# Designing a minibinder against a DUF866-domain-containing protein

The target is a DUF866-domain-containing protein from leotiomyceta.

Target sequence: MLALTLTAELNGVTDLAPIDTEDSPFYYTFKVQCTSCREVHPNWVSVSRFEQNEREHSATIKEAPKAYTHSDTPKAQKIIEFDCRGLEFVEFKPDGEWKATGIESNTKFDAIDLTEGDWYDYDEKAGEEVSIQGQKWEIKRS

Starting binder sequence: QRLEQIEEAIRIVESFVKPDERLEIVNILEFSAAVFIVYRIYYKDGGRSFVRQYLYMYPFKNQ

A model of the two together, with the target as the first chain:
Amino acid sequence: MLALTLTAELNGVTDLAPIDTEDSPFYYTFKVQCTSCREVHPNWVSVSRFEQNEREHSATIKEAPKAYTHSDTPKAQKIIEFDCRGLEFVEFKPDGEWKATGIESNTKFDAIDLTEGDWYDYDEKAGEEVSIQGQKWEIKRS
Amino acid sequence: QRLEQIEEAIRIVESFVKPDERLEIVNILEFSAAVFIVYRIYYKDGGRSFVRQYLYMYPFKNQ
Repeated sequence: MLALTLTAELNGVTDLAPIDTEDSPFYYTFKVQCTSCREVHPNWVSVSRFEQNEREHSATIKEAPKAYTHSDTPKAQKIIEFDCRGLEFVEFKPDGEWKATGIESNTKFDAIDLTEGDWYDYDEKAGEEVSIQGQKWEIKRS
Repeated sequence: QRLEQIEEAIRIVESFVKPDERLEIVNILEFSAAVFIVYRIYYKDGGRSFVRQYLYMYPFKNQ
């Protein structure tokens, strides 16, 4: 079992998670290494959590993603777990749309793009700037 | 050769498709000893689709 983990500084927001439903699935994008020949392919591969079958899939995501919660000191938190057969995921790209919630205001942010580095916005209800900074994605055996 | 192995991998993936589904090959990732097929299945209703994957390991006689 492998896990995708995030470490990031959340300012003014919490519960950062991919928008991932059966009607609007999130596509998790990885670079792939063949375990037999140890080659890493240059192309990115996207996988979905839904409609998975052991016969047809070399990578299976078993549970819904966990939200990354705010903490005073950023700590690594597990986002998803997956099982791979014959391959490993060696790099993650946070393509797709992410959501988060204003800590005090409960303002919903639902079009978060993490692919361009740090993310900044304004929480109108709280009257303050919010951000997600210093994101570090890691793939670890769990 | 490798083209024959890729064609075999695609044929296997086609066998996963039910009569009322439609297949799209999204990507083919070639390795020295395997090929990794990324494909999408469209359901009969035309509104739902999902991406699936299949790793085809080459027979040892090919390398």

All structures and effects described here are computed predictions about the binding interface, not measurements.

## The binder's strands and the loop at positions 32 and 33

What does Ser32→Arg/Ala33→Asp do in the loop after the binder's first strand?

Prediction: The mutant scores below the starting design, which remains the incumbent. Ser32 hydrogen-bonds to target Glu39 through both backbone and side chain, while Ala33 grazes target Ser36 and Cys37. Two small residues become larger and charged, but with no reliable model of the new complex, neither mutation can be singled out.

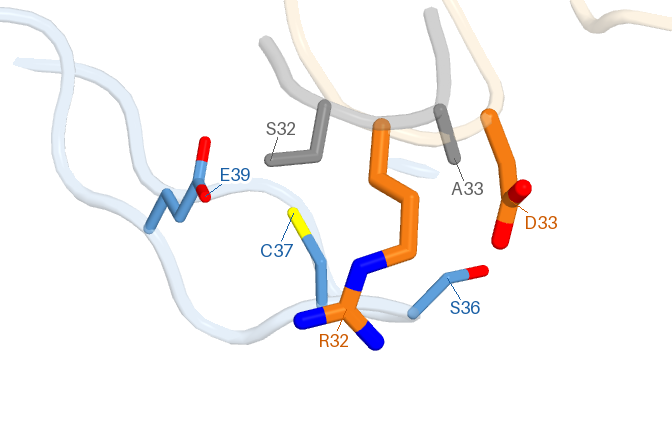
Ser32→Arg/Ala33→Asp, with old side chains in gray, new ones in orange, and target Ser36, Cys37 and Glu39 in blue. In every panel, a dashed line is a polar contact in that particular model; the text goes by what most predictions agree on, which may be fewer bonds.

How does Phe31→Tyr/Arg40→Gly, on the first and second strands, fare?

Prediction: It is expected to hurt. Phe31 rests against target Val32, Cys34, Cys37, Glu39 and His41, a partly nonpolar patch where an added hydroxyl may lack a partner. Arg40 only brushes target Tyr27, though glycine could loosen its strand. The mutant's placement is uncertain, so both explanations are inferences.

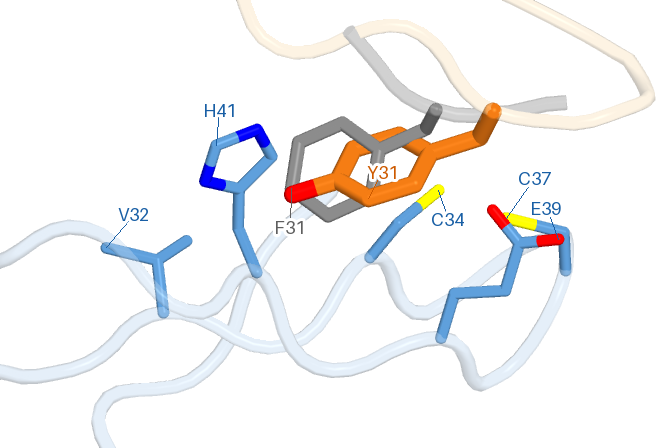
Phe31→Tyr, overlaid on the earlier pose, with target Val32, Cys34, Cys37, Glu39 and His41.

What follows from Ser32→Arg/Tyr54→Asn, in the loop and third strand?

Prediction: The predicted effect is negative. Arginine removes the serine hydroxyl that bonds to target Glu39, and asparagine replaces a ring lying loosely beside target Arg55, Glu56 and Ser58. Whether either new side chain finds a partner is unresolved.

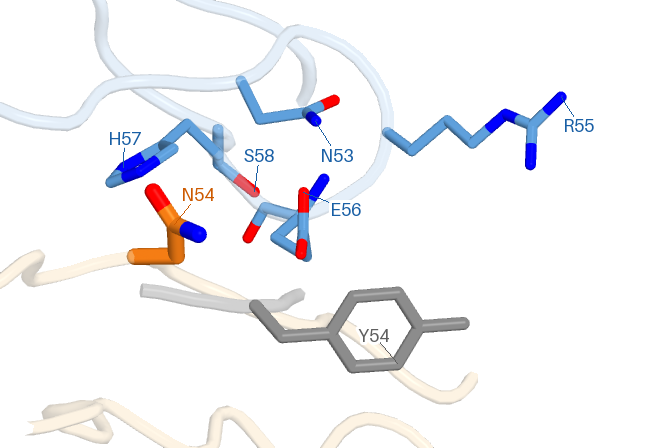
Tyr54→Asn, overlaid on the earlier pose, with target Arg55, Glu56, His57 and Ser58.

And what of Phe31→Tyr/Tyr54→Pro?

Prediction: This pair is predicted to destabilize the complex. Tyrosine again adds a polar group to the ring facing target Val32 and Cys34. Proline lacks a backbone NH and may distort the third strand near target Ser58. No dependable pose emerges, and either mutation could be responsible.

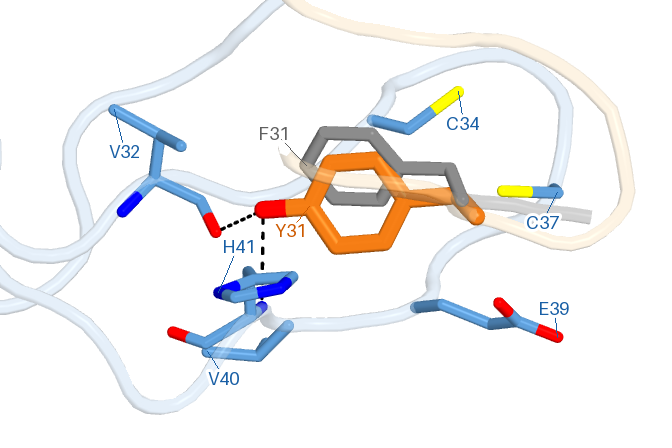
Phe31→Tyr with target Val32, Cys34, Cys37, Glu39 and His41.

What happens when Glu30→Leu/Gln53→Phe makes two strand positions hydrophobic?

Prediction: The mutant scores below the incumbent. Glu30 bonds to target His41 through its backbone, which leucine could in principle also do. Gln53 lies against target Val47, where a ring might seem suitable, but phenylalanine is bulkier and gives up the amide's capacity for hydrogen bonds. The modelled complex is too uncertain to settle the cause.

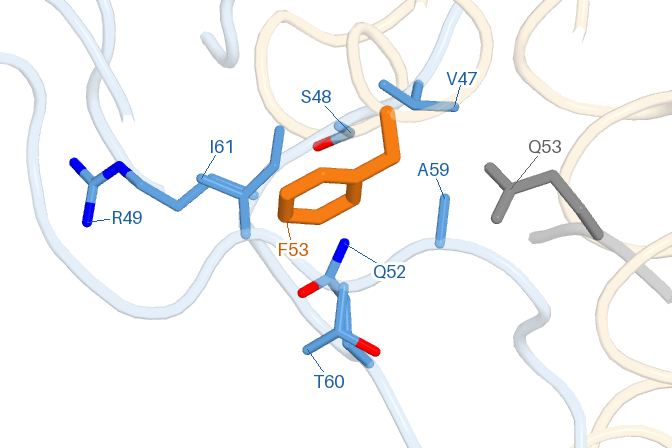
Gln53→Phe, overlaid on the earlier pose, with target Val47, Ser48, Gln52 and Ala59.

## The second strand and the helix

Where does Phe36→Leu/Arg48→Lys, on the second and third strands, land?

Prediction: It scores above the starting design and becomes the incumbent, so both mutations carry forward. Leu36 meets target Val45 and Leu87 just as phenylalanine does, and a smaller aliphatic side chain may fit them more comfortably. Lys48 keeps the positive charge and light contact with target Glu22 and Glu51, and now also reaches Asp23. The contacts change too little to show which mutation matters.

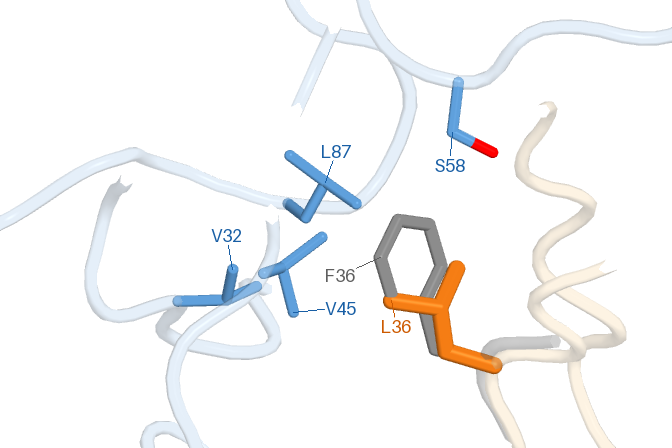
Phe36→Leu with target Val32, Val45, Ser58 and Leu87.

What is the effect of Phe16→Trp/Arg40→Asn, in the helix and second strand?

Prediction: The effect is about neutral, and the incumbent stays. Tryptophan leans on target Glu56 as phenylalanine does, while Asn40 loses a faint contact with target Tyr27. Elsewhere, binder Phe50, Gln53 and Leu55 gain packing against target Ser48, Val47 and Leu87, respectively, without net benefit. Position 16 seems to accept a larger ring, and Arg40 appears dispensable.

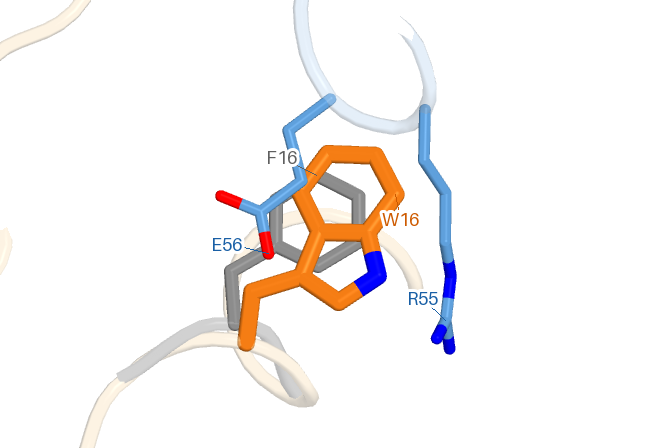
Phe16→Trp with target Arg55 and Glu56.

How do the loop and second strand respond to Ala33→Ile/Tyr43→Phe?

Prediction: These mutations are expected to reduce affinity. In the incumbent, Ala33 just reaches target Ser36 and Cys37, and Tyr43 skims target Glu51. Branched isoleucine could crowd the loop, and phenylalanine removes a hydroxyl near an acidic group. Such light contacts explain little, however, and the mutant cannot be placed reliably.

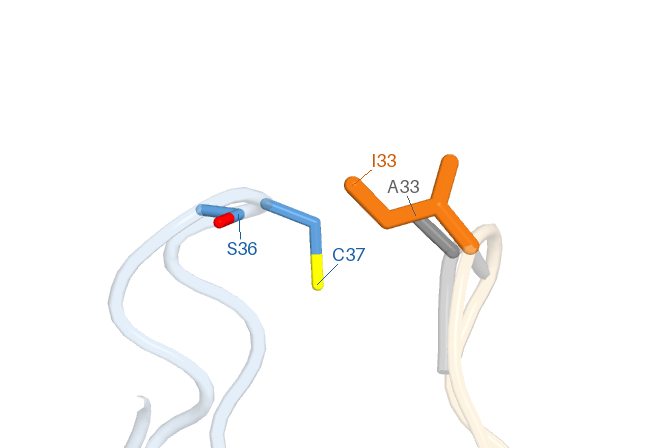
Ala33→Ile with target Ser36 and Cys37.

What comes of Phe16→Val/Leu29→Thr, in the helix and first strand?

Prediction: The mutant scores far below the incumbent. Phe16 lies against target Glu56, and Leu29 against target His41 and Asn43. Both replacements are shorter and may fail to reach those partners, and valine is also less suited to a helix. No trustworthy pose is available to separate these possibilities.

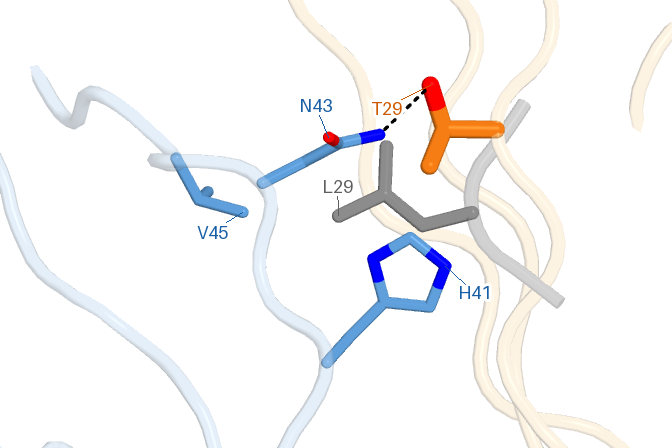
Leu29→Thr with target His41, Asn43 and Val45.

## Around binder Phe31 and along the third strand

How does Ser32→Arg/Tyr54→Glu compare with the incumbent?

Prediction: The predicted effect is strongly negative. The serine side chain's bond to target Glu39 is given up, and a long acidic side chain replaces the ring near target Arg55, Glu56 and Ser58. Those neighbors offer both attraction and repulsion. With the new geometry undetermined, the contacts do not explain so large a drop.

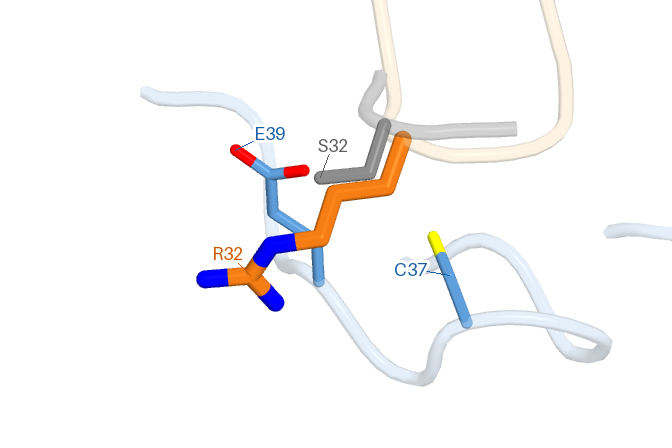
Ser32→Arg with target Cys37 and Glu39.

What does Phe31→Val/Arg52→His do across the first and third strands?

Prediction: It is predicted to destabilize the complex greatly. The incumbent's Phe31 covers target Cys34, Cys37, Glu39 and His41, while Arg52 forms salt bridges with target Glu51 and Glu56 and rests on His57. Valine probably cannot span the ring's patch, and histidine, shorter and mostly uncharged, is a poor substitute in a salt bridge. The mutant's own contacts remain uncertain.

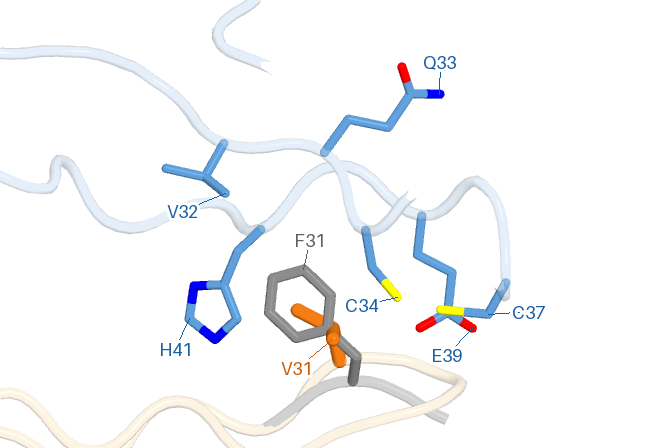
Phe31→Val, overlaid on the earlier pose, with target Cys34, Cys37, Glu39 and His41.

What if Phe31→Asn/Tyr43→Asn exchanges two rings for small amides?

Prediction: The exchange is expected to hurt badly. Asparagine offers little of the nonpolar surface that Phe31 presents to target Cys34 and Cys37. Tyr43 has only glancing contact with target Glu51, making position 31 the likelier cause. Still, asparagine could weaken either strand, and no clear binding mode emerges.

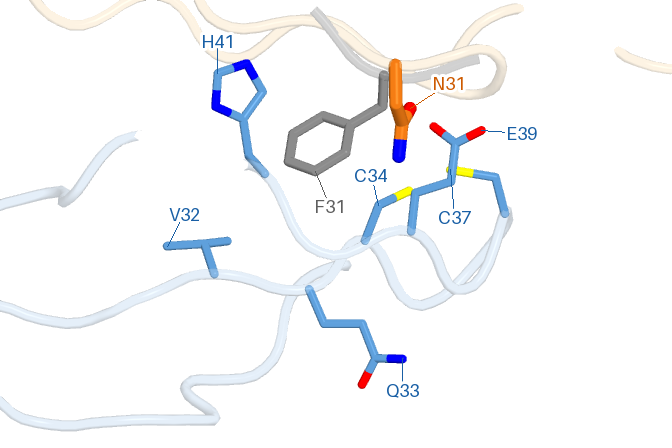
Phe31→Asn, overlaid on the earlier pose, with target Cys34, Cys37, Glu39 and His41.

How does Glu30→Arg/Leu36→Phe fare, reversing a charge and restoring a starting residue?

Prediction: It scores below the incumbent. Glu30 now only grazes target His41, whereas Leu36 sits against target Val45 and Leu87. The result agrees with a preference for leucine at position 36, but the accompanying charge reversal and an uncertain pose leave that unproven.

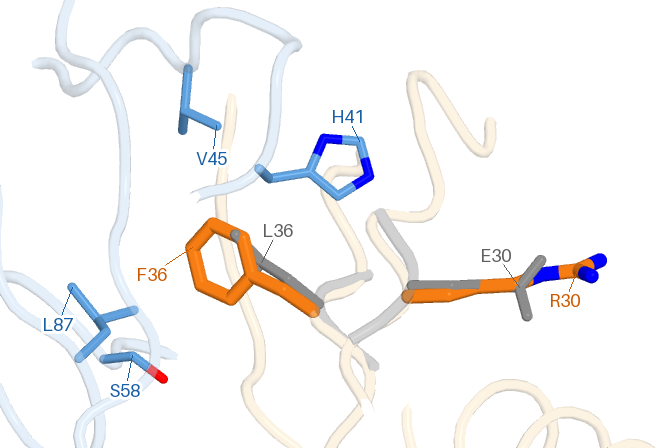
Glu30→Arg/Leu36→Phe with target His41, Val45, Ser58 and Leu87.

What happens when Phe31→Ile/Phe50→Ile makes two aromatic positions aliphatic?

Prediction: A large reduction in affinity is expected. Binder Phe31 covers the patch around target Cys34 and His41, and binder Phe50, on the third strand, meets target Pro25, Phe50 and Glu51. Isoleucine is hydrophobic but has no broad, flat face. Shape may therefore matter at one or both sites, although the new contacts cannot be assigned.

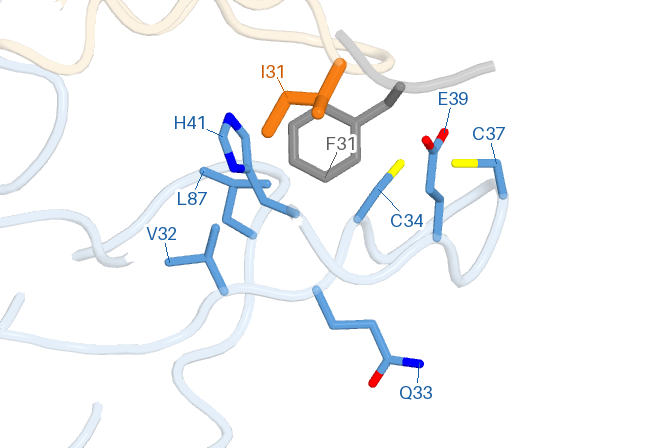
Phe31→Ile with target Val32, Cys34, Cys37, His41 and Leu87.

And how about Phe31→Ile/Phe50→Val?

Prediction: This mutant also scores far below the incumbent. Valine suits a strand but offers still less surface toward target Pro25 and Phe50, and the pose is again unsettled. Because both mutants share Ile31, they cannot show whether binder position 50 needs a ring of its own.

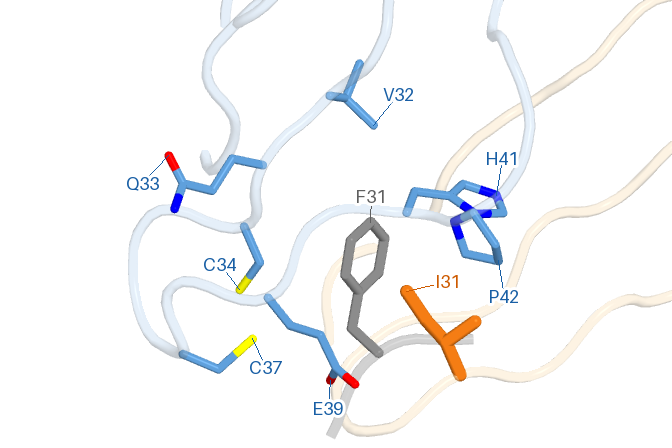
Phe31→Ile with target Val32, Cys34, Cys37, His41 and Pro42.

## Facing the target from Cys37 to Asn43

What does Glu30→Gln/Ser32→Met do where the first strand enters the loop?

Prediction: It is expected to hurt substantially. Glutamine removes a charge at a position that hardly meets target His41. Methionine cannot reproduce the hydrogen bond from serine's side chain to target Glu39, so losing a polar group in the loop is a plausible cause. There is no firm structure to confirm it.

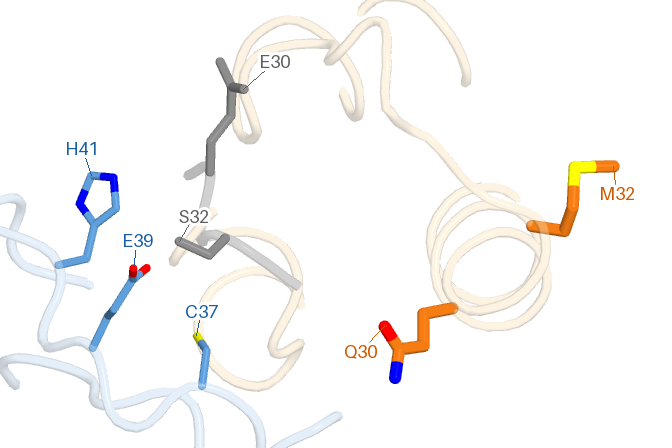
Glu30→Gln/Ser32→Met, overlaid on the earlier pose, with target Cys37, Glu39 and His41.

Where does Phe16→Asp/Leu29→Thr land?

Prediction: The predicted effect is large and negative. Aspartate replaces the ring beside target Glu56 with a like charge, and threonine shortens the side chain facing target His41 and Asn43. Both Thr29 mutants fall far behind and lack a credible pose, but both also lose Phe16, so the two positions remain entangled.

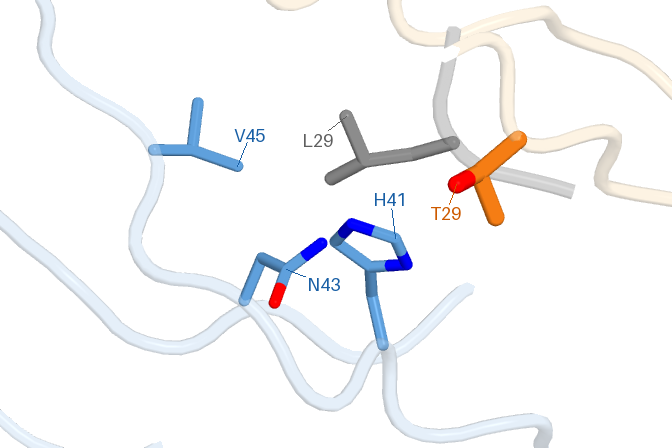
Leu29→Thr with target His41, Asn43 and Val45.

What is the effect of Ser32→Arg/Tyr54→Asp?

Prediction: It is expected to enhance affinity greatly, and the mutant becomes the incumbent. Arg32 keeps the backbone hydrogen bond to target Glu39. In place of serine's side-chain bond, it lies against target Cys37 and hydrogen-bonds to that residue's backbone. Asp54 forms a hydrogen bond with target His57, where tyrosine makes only loose contacts nearby.

The binder also shifts. Its Phe31 and Leu36 gain packing against target Val32, and Ala33 settles on target Cys37. In exchange, Phe31 leaves that cysteine, and binder Phe50 leaves target Pro25 and Phe50.

Arg32 alone is not a sufficient explanation, since it also appears in three mutants that score lower. The closest comparison is Ser32→Arg/Tyr54→Glu, which differs by a single methylene group and scores far below the same parent. Alongside Arg32, the shorter aspartate may hold its carboxylate at a suitable distance from target His57. The asparagine mutant suggests that charge matters too, though it is built on the starting design.

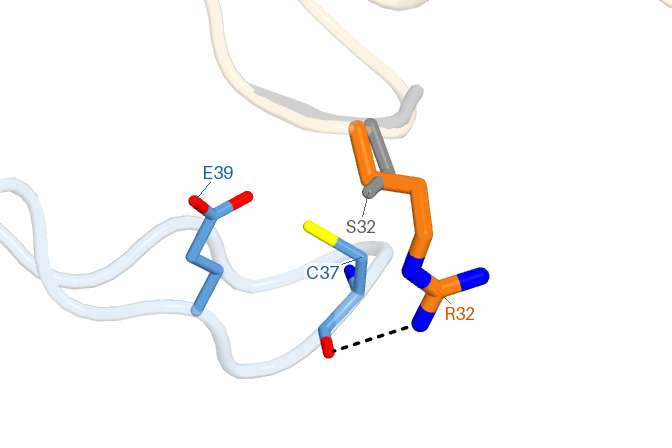
Ser32→Arg with target Cys37 and Glu39.

What follows from Asn27→Asp/Arg40→Lys, on the first and second strands?

Prediction: The mutant scores about level with the incumbent, and neither mutation is kept. Position 27 brushes target Asn43 before and after, as position 40 does target Tyr27. Both seem peripheral enough to accept similarly sized side chains, even with an added negative charge at position 27.

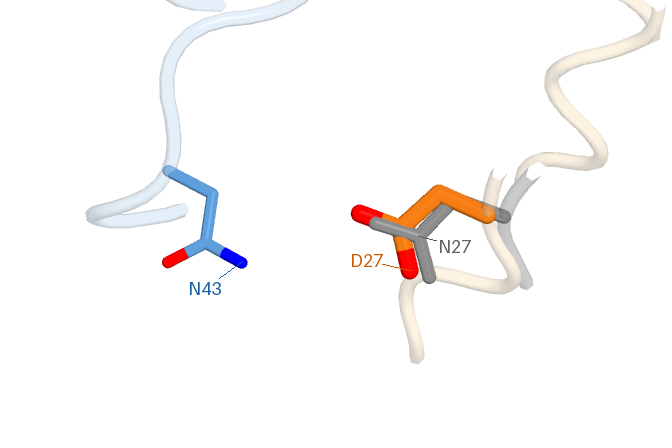
Asn27→Asp with target Asn43.

## The whole interface

The best design carries Ser32→Arg/Phe36→Leu/Arg48→Lys/Tyr54→Asp. It scores far above the starting design, and its interface is predicted with confidence.

Final binder sequence: QRLEQIEEAIRIVESFVKPDERLEIVNILEFRAAVLIVYRIYYKDGGKSFVRQDLYMYPFKNQ

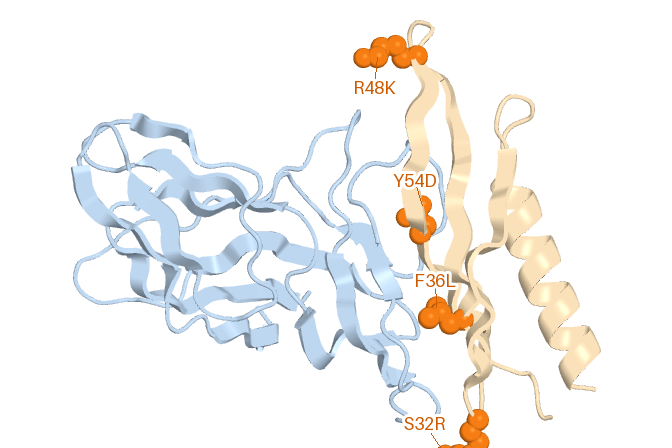
The final complex, with the target in pale blue, the binder in pale orange, and side chains that differ from the start as orange spheres.

What does this target want from a binder? The predictions favor a hydrophobic center presented on strands. Binder Phe31 covers target Val32, Cys34, Glu39 and His41, with Leu29 beside it on target His41 and Asn43. Leu36 and Val38 meet target Val32 and Val45, respectively. Leu55 lies among target Val45, Val47, Leu87 and Phe89, and Met57 reaches target Cys34, Gly86 and Leu87. Positions 38, 55 and 57 are never mutated, so their role rests on modelled contacts alone.

Around that center, the predictions favor polar groups of a particular reach, above all Arg32 together with Asp54, which bond to target Cys37 and His57. Binder Gln53 and Leu55 pair backbone to backbone with target Ser48 and Ser58. At the rim, binder Lys48 and Glu21 form salt bridges with target Asp23 and Arg55, and Tyr43 hydrogen-bonds to target Glu22. An aromatic residue at position 16 suits the contact with target Glu56, while positions 27 and 40 allow some variation.

The predictions disfavor mutants that replace Phe31, shrink Phe16 and Leu29 together, or enlarge Ala33, as well as those that put glycine or proline in a strand or pair Arg32 with glutamate or asparagine at position 54. Because the mutations come in pairs, these cautions apply most firmly to the combinations tried.